Editing a helical minibinder against a bacterial virulence factor domain

The surface covered by the binder had two parts: a helical patch mixing nonpolar and charged side chains, and neighbouring strands and loops rich in lysine and arginine. It belonged to a virulence factor domain-containing protein from Pseudomonadota. All structures and binding effects here, however plausible, were computed rather than measured.

Target sequence: MPQKIVVYWRDIPSQIIIKRGRNKGKWVLSDRFQKAIDRAAMKAGKAGTDDYVAEWRRVTTECENSDDIQAQAEQEANQYEADYSDTRLKDLVKQGGLEQADA

Starting binder, 91 residues: SLLERAKAATSRKEKERLIDQLAYQFFLEIKPMFPRELEKILNADEEEEVEVSQEEADRRLRELQEEMLKMVAKQKQIIKELEEEAAKLDQ

Predicted complex (target, then binder):
Amino acid sequence: MPQKIVVYWRDIPSQIIIKRGRNKGKWVLSDRFQKAIDRAAMKAGKAGTDDYVAEWRRVTTECENSDDIQAQAEQEANQYEADYSDTRLKDLVKQGGLEQADA
Amino acid sequence: SLLERAKAATSRKEKERLIDQLAYQFFLEIKPMFPRELEKILNADEEEEVEVSQEEADRRLRELQEEMLKMVAKQKQIIKELEEEAAKLDQ
Repeated sequence: MPQKIVVYWRDIPSQIIIKRGRNKGKWVLSDRFQKAIDRAAMKAGKAGTDDYVAEWRRVTTECENSDDIQAQAEQEANQYEADYSDTRLKDLVKQGGLEQADA
Repeated sequence: SLLERAKAATSRKEKERLIDQLAYQFFLEIKPMFPRELEKILNADEEEEVEVSQEEADRRLRELQEEMLKMVAKQKQIIKELEEEAAKLDQ
């Protein structure tokens, strides 16, 4: 069963992995995502290094089969690039990397 | 070193400036280490020639985080002690 793994720091995505058994495709999101992570972590000041280390997480879901899982990873990543506008990332940074998930 | 200079400073203003620089240097030391180690977890299937379950990968991520937080705790203690010293200067 193919799996999609998204690596996040808090609620900011960083890379997409499509895994089928031991085979995988992966795509690292563009630099603006890592810059947002850095900025959000540093907003806590000297405590930001704790958060930077502690708040990485992996989210695994089932995904469709594909003959080309590397292309699939890129296609998934392109959706994240579109969904996370510069404005959305700027808001995430202001919120310390957190979406308002409970509402 | 930046640490040695921050320890030796006798002006509160200069010491606080060096402490801020040291804290940023500490972050820059941690910043590249974590992605490097995380990549090993993400690539473990290929390196170990067996499938690594998502539960095991999550467990390894937790272990990495715990280990690196011990390093961060040592750094934070250094910064805390320097800040306490700086607060006593120019009094």

The binder engaged through its second and third helices and the loop between them. Each trial edited the incumbent, the best design so far. Residues belong to the binder unless marked as the target's.

The first trial was Glu39Leu + Gln65Ile. Glu39 formed a salt bridge with target Lys26, and Gln65 hydrogen-bonded to the backbone of target Val53, Ala54 and Trp56. The result was a far looser predicted binder than the incumbent. Leu39 only grazed target Gln15, and Ile65 merely rested on target Val53. Hydrocarbon side chains cannot replace those polar bonds, which probably explained the loss.

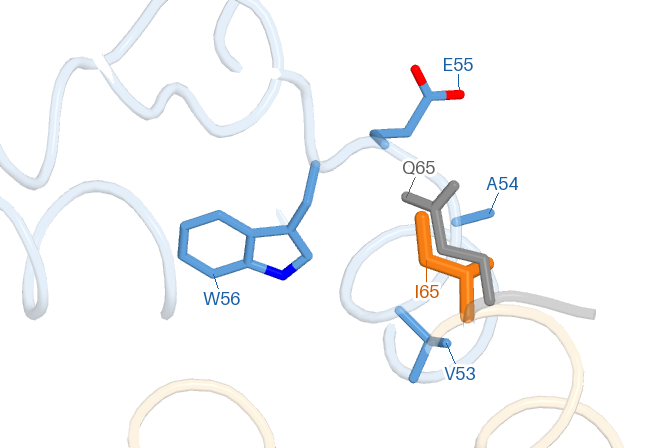
Gln65Ile near target Val53, Ala54 and Trp56, with the old side chain gray, the new one orange and target residues blue. These views use one predicted model apiece and draw its polar contacts as dashes; the text goes by what most predictions agree on, which may be fewer bonds.

Phe34Asn + Asp45Glu altered a ring lying against target Val53 and Trp56 and an acid paired with target Lys19. In summary, the prediction was a large setback. No reliable bound arrangement emerged, perhaps because small, polar asparagine could not cover that nonpolar patch.

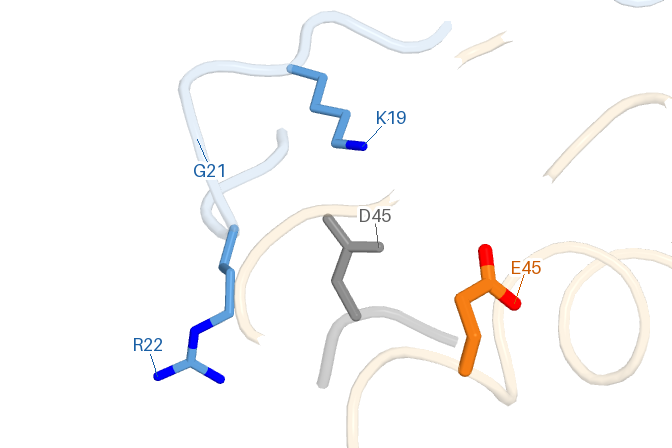
Asp45Glu laid onto the earlier pose, near target Lys19, Gly21 and Arg22.

Next came Glu51Arg + Asp58Asn. Glu51 lay against target Gly21, and Asp58 paired with target Arg58. With these edits in place, predicted binding fell. Arg51 hydrogen-bonded to target Gln3, while Asn58 reduced the salt bridge to a hydrogen bond. Both edits made the binder more positive beside a basic surface, a likely mismatch.

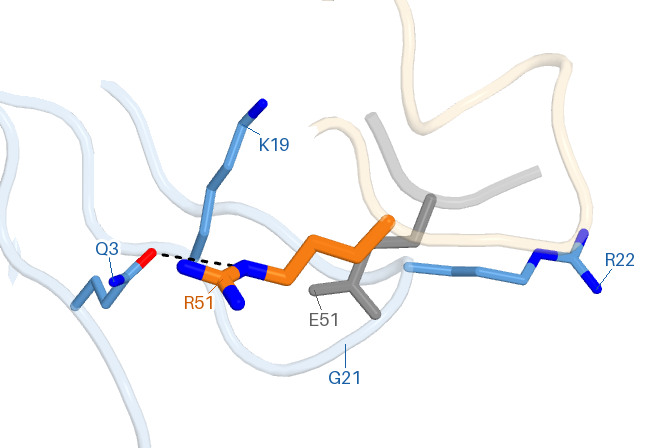
Glu51Arg with target Gln3, Lys19, Gly21 and Arg22.

In Ile30Met + Glu49Gly, the old isoleucine contacted target Thr49 and the glutamate just brushed target Arg22. The variant roughly kept its predicted affinity and was not adopted. Met30 also reached target Val53, Gly49 made a backbone hydrogen bond to target Arg22, and Pro35 and Leu38 met target Tyr52 and Trp56, respectively. These extra contacts brought no clear benefit.

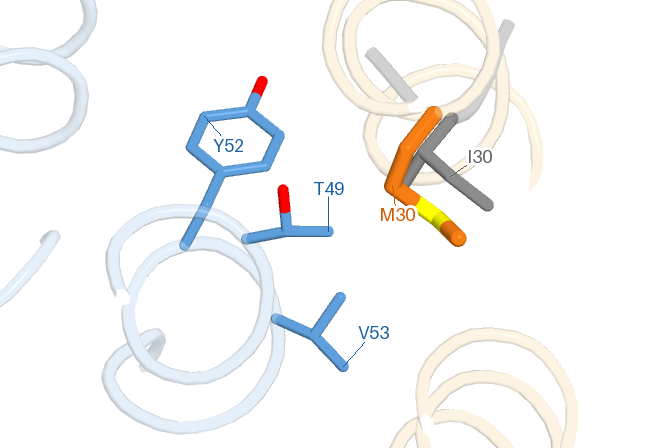
Ile30Met with target Thr49, Tyr52 and Val53.

Val50Ile + Gln54Asp changed a valine skimming target Arg22 and a glutamine that touched target Ile5 and Thr60 and hydrogen-bonded to target Arg58. Modelled binding was on par with that of the incumbent, which stayed. Ile50 remained peripheral. Asp54 formed a salt bridge with target Arg58 and a hydrogen bond to target Thr60, possibly offsetting its lost contact with target Ile5.

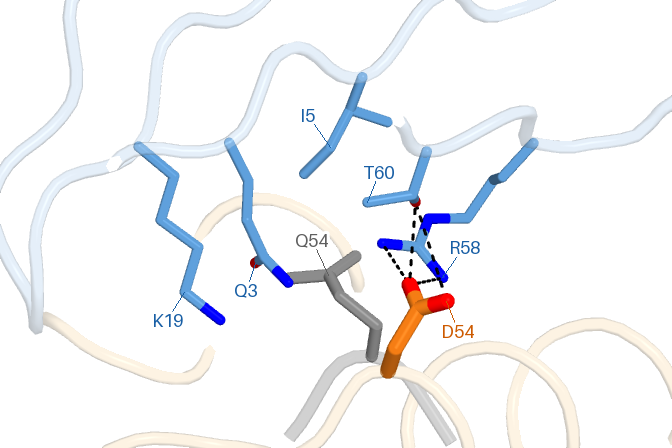
Gln54Asp with target Ile5, Arg58 and Thr60.

Ala57 had scant contact with target Arg58, and Val72 sat against target Thr49 and Asp50. Introduced into this binder, Ala57Trp + Val72Lys was a severe setback for predicted binding. The complex could not be modelled confidently. A bulky ring might have lacked room, or lysine might have suited a packed position poorly.

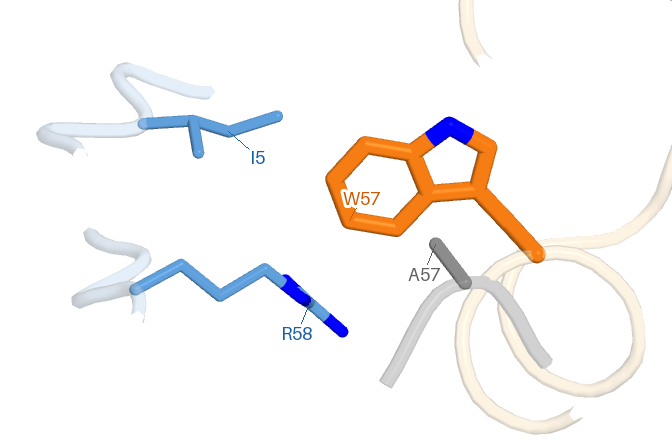
Ala57Trp with target Ile5 and Arg58.

Glu46Met + Glu51Arg removed two acids, one fringing target Arg22 and Lys24, the other beside target Gly21. This produced a looser predicted binder than the incumbent. Neither new residue held a lasting contact, and reduced attraction to the basic loop was a plausible cause.

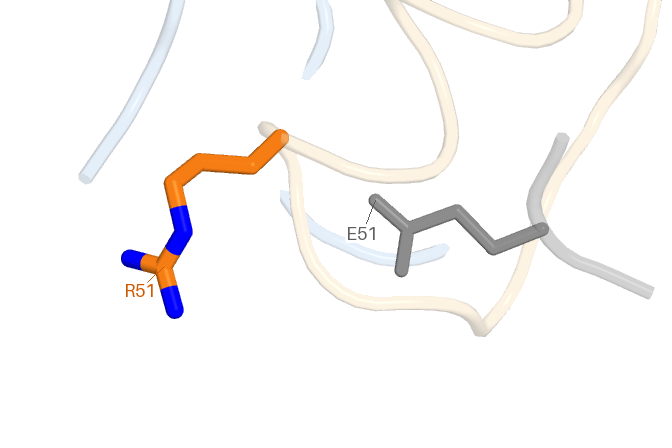
Glu51Arg with the old binder laid onto the new pose and no target residue close enough to draw.

Ile19Trp + Asp45Trp replaced a marginal contact with target Lys46 and the salt bridge to target Lys19. The computed verdict was a large setback. No dependable pose was found. Both variants at position 45 had now lengthened the aspartate, hinting that a short acid fitted best, though neither changed it alone.

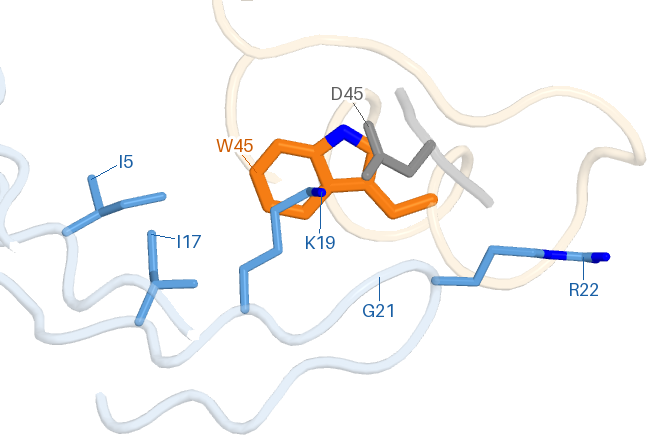
Asp45Trp with target Ile17, Lys19 and Arg22.

Ala57Leu + Leu61Glu involved the alanine near target Arg58 and a leucine lying along target Arg57 and Arg58. With this pair, predicted binding dropped. Leu57 made only glancing contacts, while Glu61 paired with target Arg58. Arginine has a hydrocarbon stem as well as a charged tip, and covering the stems may have mattered more than another salt bridge.

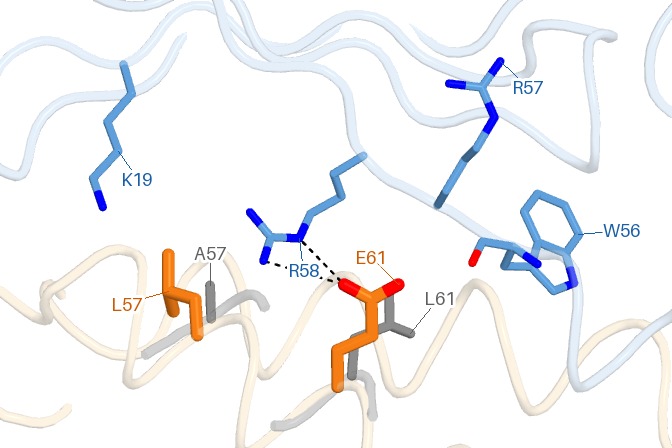
Ala57Leu + Leu61Glu with target Lys19, Trp56, Arg57 and Arg58.

Glu49Phe + Gln65Thr changed the glutamate at the edge of target Arg22 and the glutamine bonded to the target backbone. The variant lost much of its predicted affinity. Phe49 stayed marginal, and Thr65 only leaned on target Val53. Like isoleucine, threonine apparently lacked the long-reaching amide needed for those hydrogen bonds.

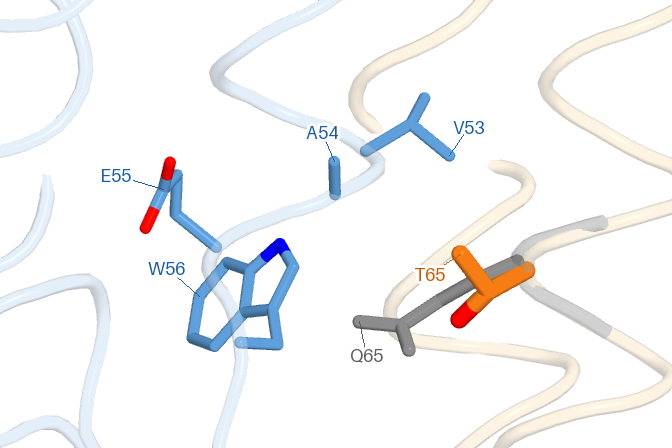
Gln65Thr with target Val53, Ala54 and Trp56.

Glu39Met + Glu51Tyr substituted the partners of target Lys26 and Gly21. Modelled binding was worse than the incumbent's. Met39 settled against target Gln15, and Tyr51 skimmed target Lys19, Gly21 and Arg22. Larger uncharged groups seemed a poor exchange for acids on this polar surface.

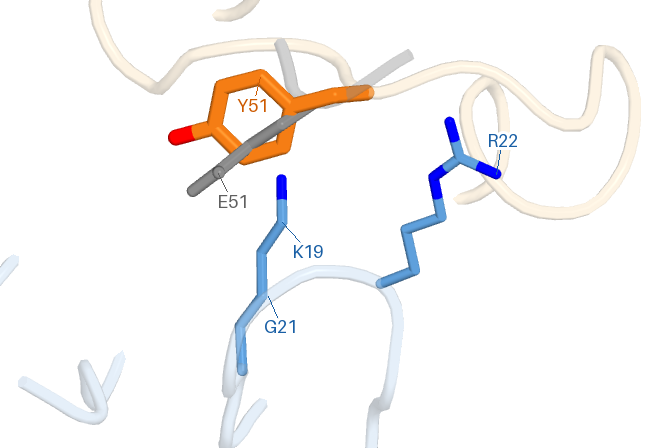
Glu51Tyr with target Lys19, Gly21 and Arg22.

Glu39Gln + Glu49Gly likewise gave up the salt bridge to target Lys26, along with the faint contact with target Arg22. It was an improvement for predicted binding and became the incumbent. Gln39 hydrogen-bonded to target Gln15, Asn43 switched from target Lys24 to Lys26, and Gly49 had no persistent contact. Pro35 and Leu38 again met target Tyr52 and Trp56. Glutamine's polarity and glycine's flexibility may have helped the binder settle, but neither edit was tested alone.

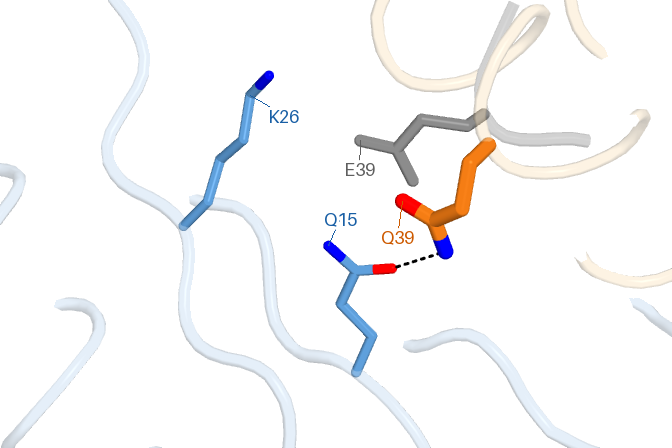
Glu39Gln with target Gln15 and Lys26.

On this new background came Asp58Glu + Leu69His. Asp58 paired with target Arg58, and Leu69 lay against target Asp50 and Val53. The result was a much looser predicted binder. Glu58 hardly reached the arginine, His69 kept only target Val53, and Phe34, Pro35 and Leu38 all lost contacts. Retaining the charge was apparently insufficient, and polar histidine may have disturbed the packing.

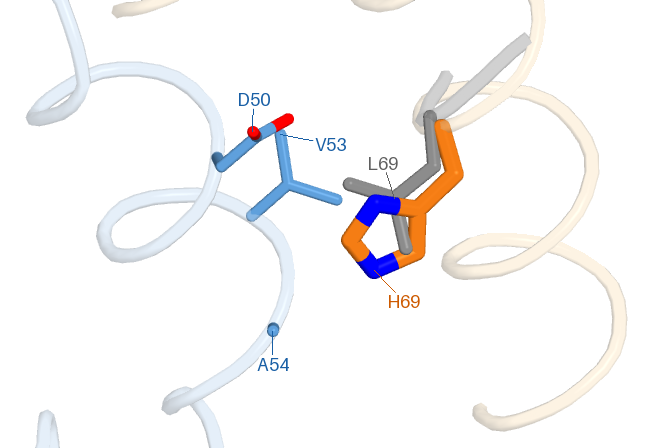
Leu69His with target Asp50, Val53 and Ala54.

Leu42Phe + Gln54Ala altered the leucine on target Val7 and Ile17 and the glutamine hydrogen-bonded to target Arg58. Overall, the prediction was a large setback. Phe42 kept the leucine's contacts and added target Arg58, but Ala54 scarcely met that arginine. The missing hydrogen bonds were a likely cost, although crowding by the ring was also possible.

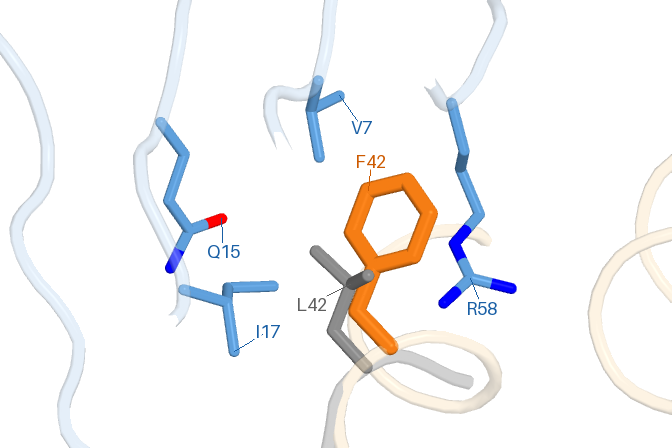
Leu42Phe with target Val7, Ile17 and Arg58.

Ala57Ile + Val72Ile enlarged the residues near target Arg58 and against target Thr49 and Asp50. With both in place, predicted binding fell. Ile57 pressed on target Arg58 and Ile72 added target Val53, but Leu42 lost target Ile17 and Asp45 lost target Lys19. The added bulk may have pushed the binder off those strands.

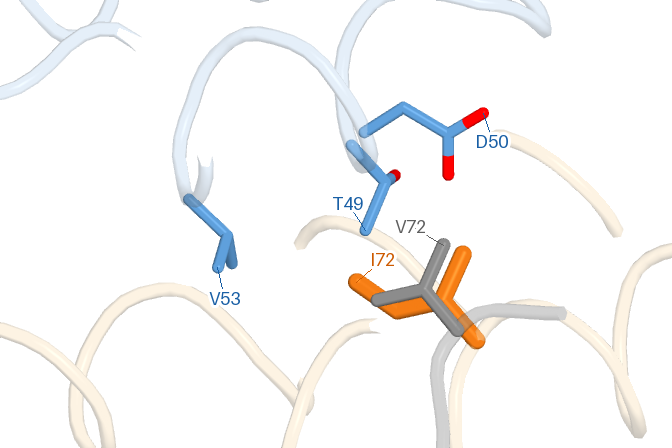
Val72Ile with target Thr49, Asp50 and Val53.

In Ile19Glu + Leu69Ile, the old residues grazed target Lys46 and covered target Asp50 and Val53, respectively. The variant lost predicted affinity. Glu19 found no steady partner, and Ile69 only brushed target Val53 and Ala54. Leucine's shape, beyond its nonpolar character, seemed to matter.

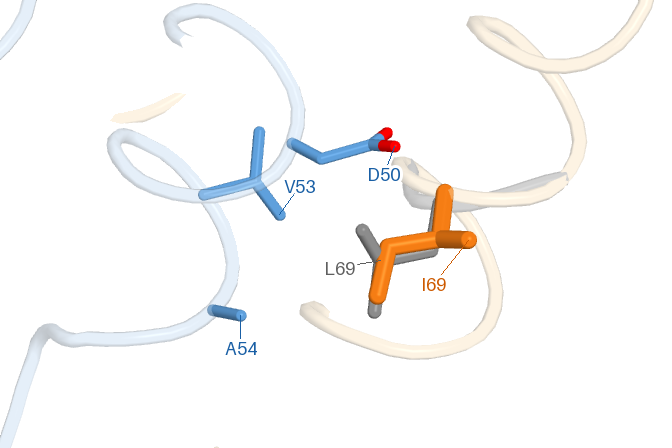
Leu69Ile with target Asp50, Val53 and Ala54.

Glu46Pro + Gln54Asp changed a glutamate now paired with target Lys26 and the glutamine bonded to target Arg58. Predicted binding was worse than the incumbent's. Asp54 formed its salt bridge to that arginine, but Pro46 made no stable contact and Asp45 lost target Lys19 and Lys24. Proline lacks a backbone NH and may have distorted the helix.

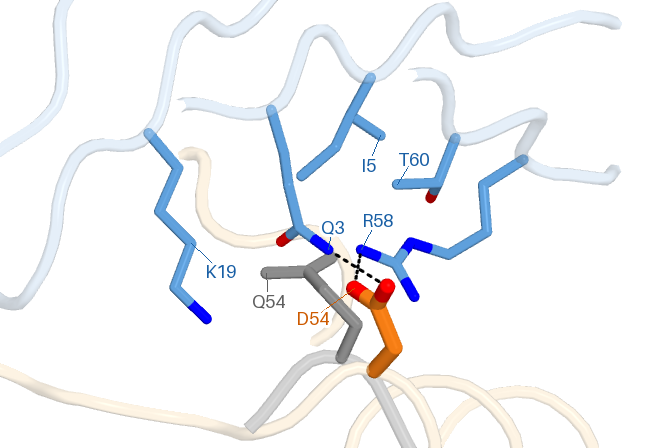
Gln54Asp with target Lys19, Arg58 and Thr60.

Pro35Gln + Gln54Asp combined the same edit facing target Arg58 with replacement of the proline against target Tyr52. It was a large improvement for predicted binding and became the incumbent. Gln35 hydrogen-bonded to target Tyr52 and lay on target Trp56, while Asp54 bonded to target Arg58 and Thr60. Gln39 lost its bond to target Gln15. Removing a helical proline plausibly helped, since earlier Asp54 variants had shown no gain, but the two contributions were not separated.

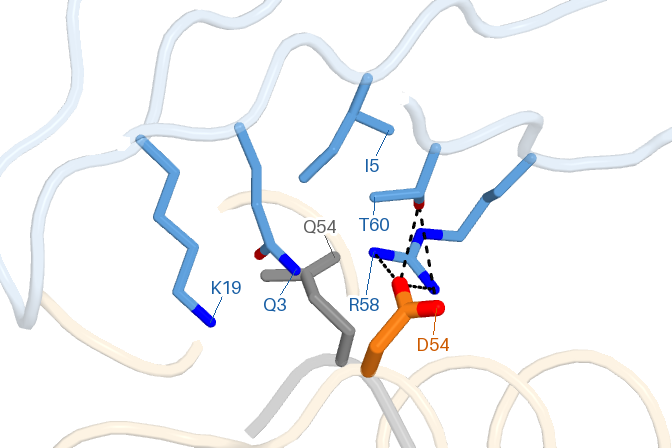
Gln54Asp with target Gln3, Ile5, Arg58 and Thr60.

Phe27Leu + Glu51Lys changed a ring spanning target Asp38, Met42, Thr49 and Tyr52 and an acid now paired with target Lys19. This gave a looser predicted binder than the incumbent. Leu27 retained only target Met42 and Thr49, and Lys51 held no contact. Reduced coverage and charge repulsion were both likely costs.

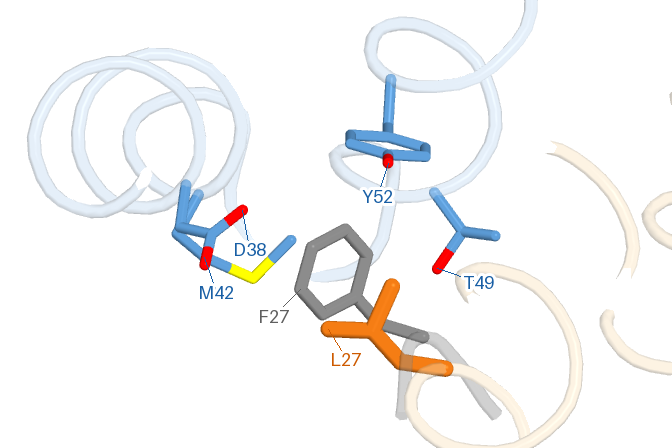
Phe27Leu with target Asp38, Met42, Thr49 and Tyr52.

The best design carried Pro35Gln + Glu39Gln + Glu49Gly + Gln54Asp. It had a confidently modelled interface and was predicted to bind far better than the start.

Final binder: SLLERAKAATSRKEKERLIDQLAYQFFLEIKPMFQRELQKILNADEEEGVEVSDEEADRRLRELQEEMLKMVAKQKQIIKELEEEAAKLDQ

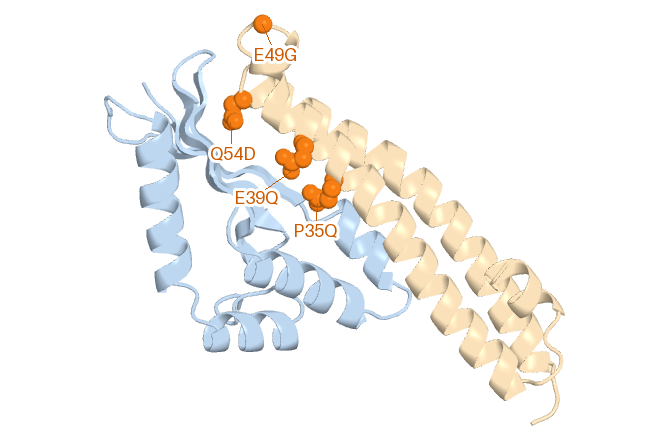
The final complex, with the target pale blue, the binder pale orange and side chains differing from the start as orange spheres.

The predictions favored nonpolar cover for the target's helical patch and adjoining Trp56, supplied by Phe27, Phe34, Leu38, Leu69 and Val72, with Leu42 and Leu61 on the strands. They favored glutamine at position 65 to reach the target backbone and at 35 to meet target Tyr52. Facing the target's basic residues, they favored glutamates at 46 and 51 and short aspartates at 45, 54 and 58. Because edits came in pairs, these preferences remained inferences. The changes to avoid were positive charge at 51, bulk at 57, nonpolar residues at 39, proline at 46, and extra contacts bought at the expense of established hydrogen bonds and salt bridges.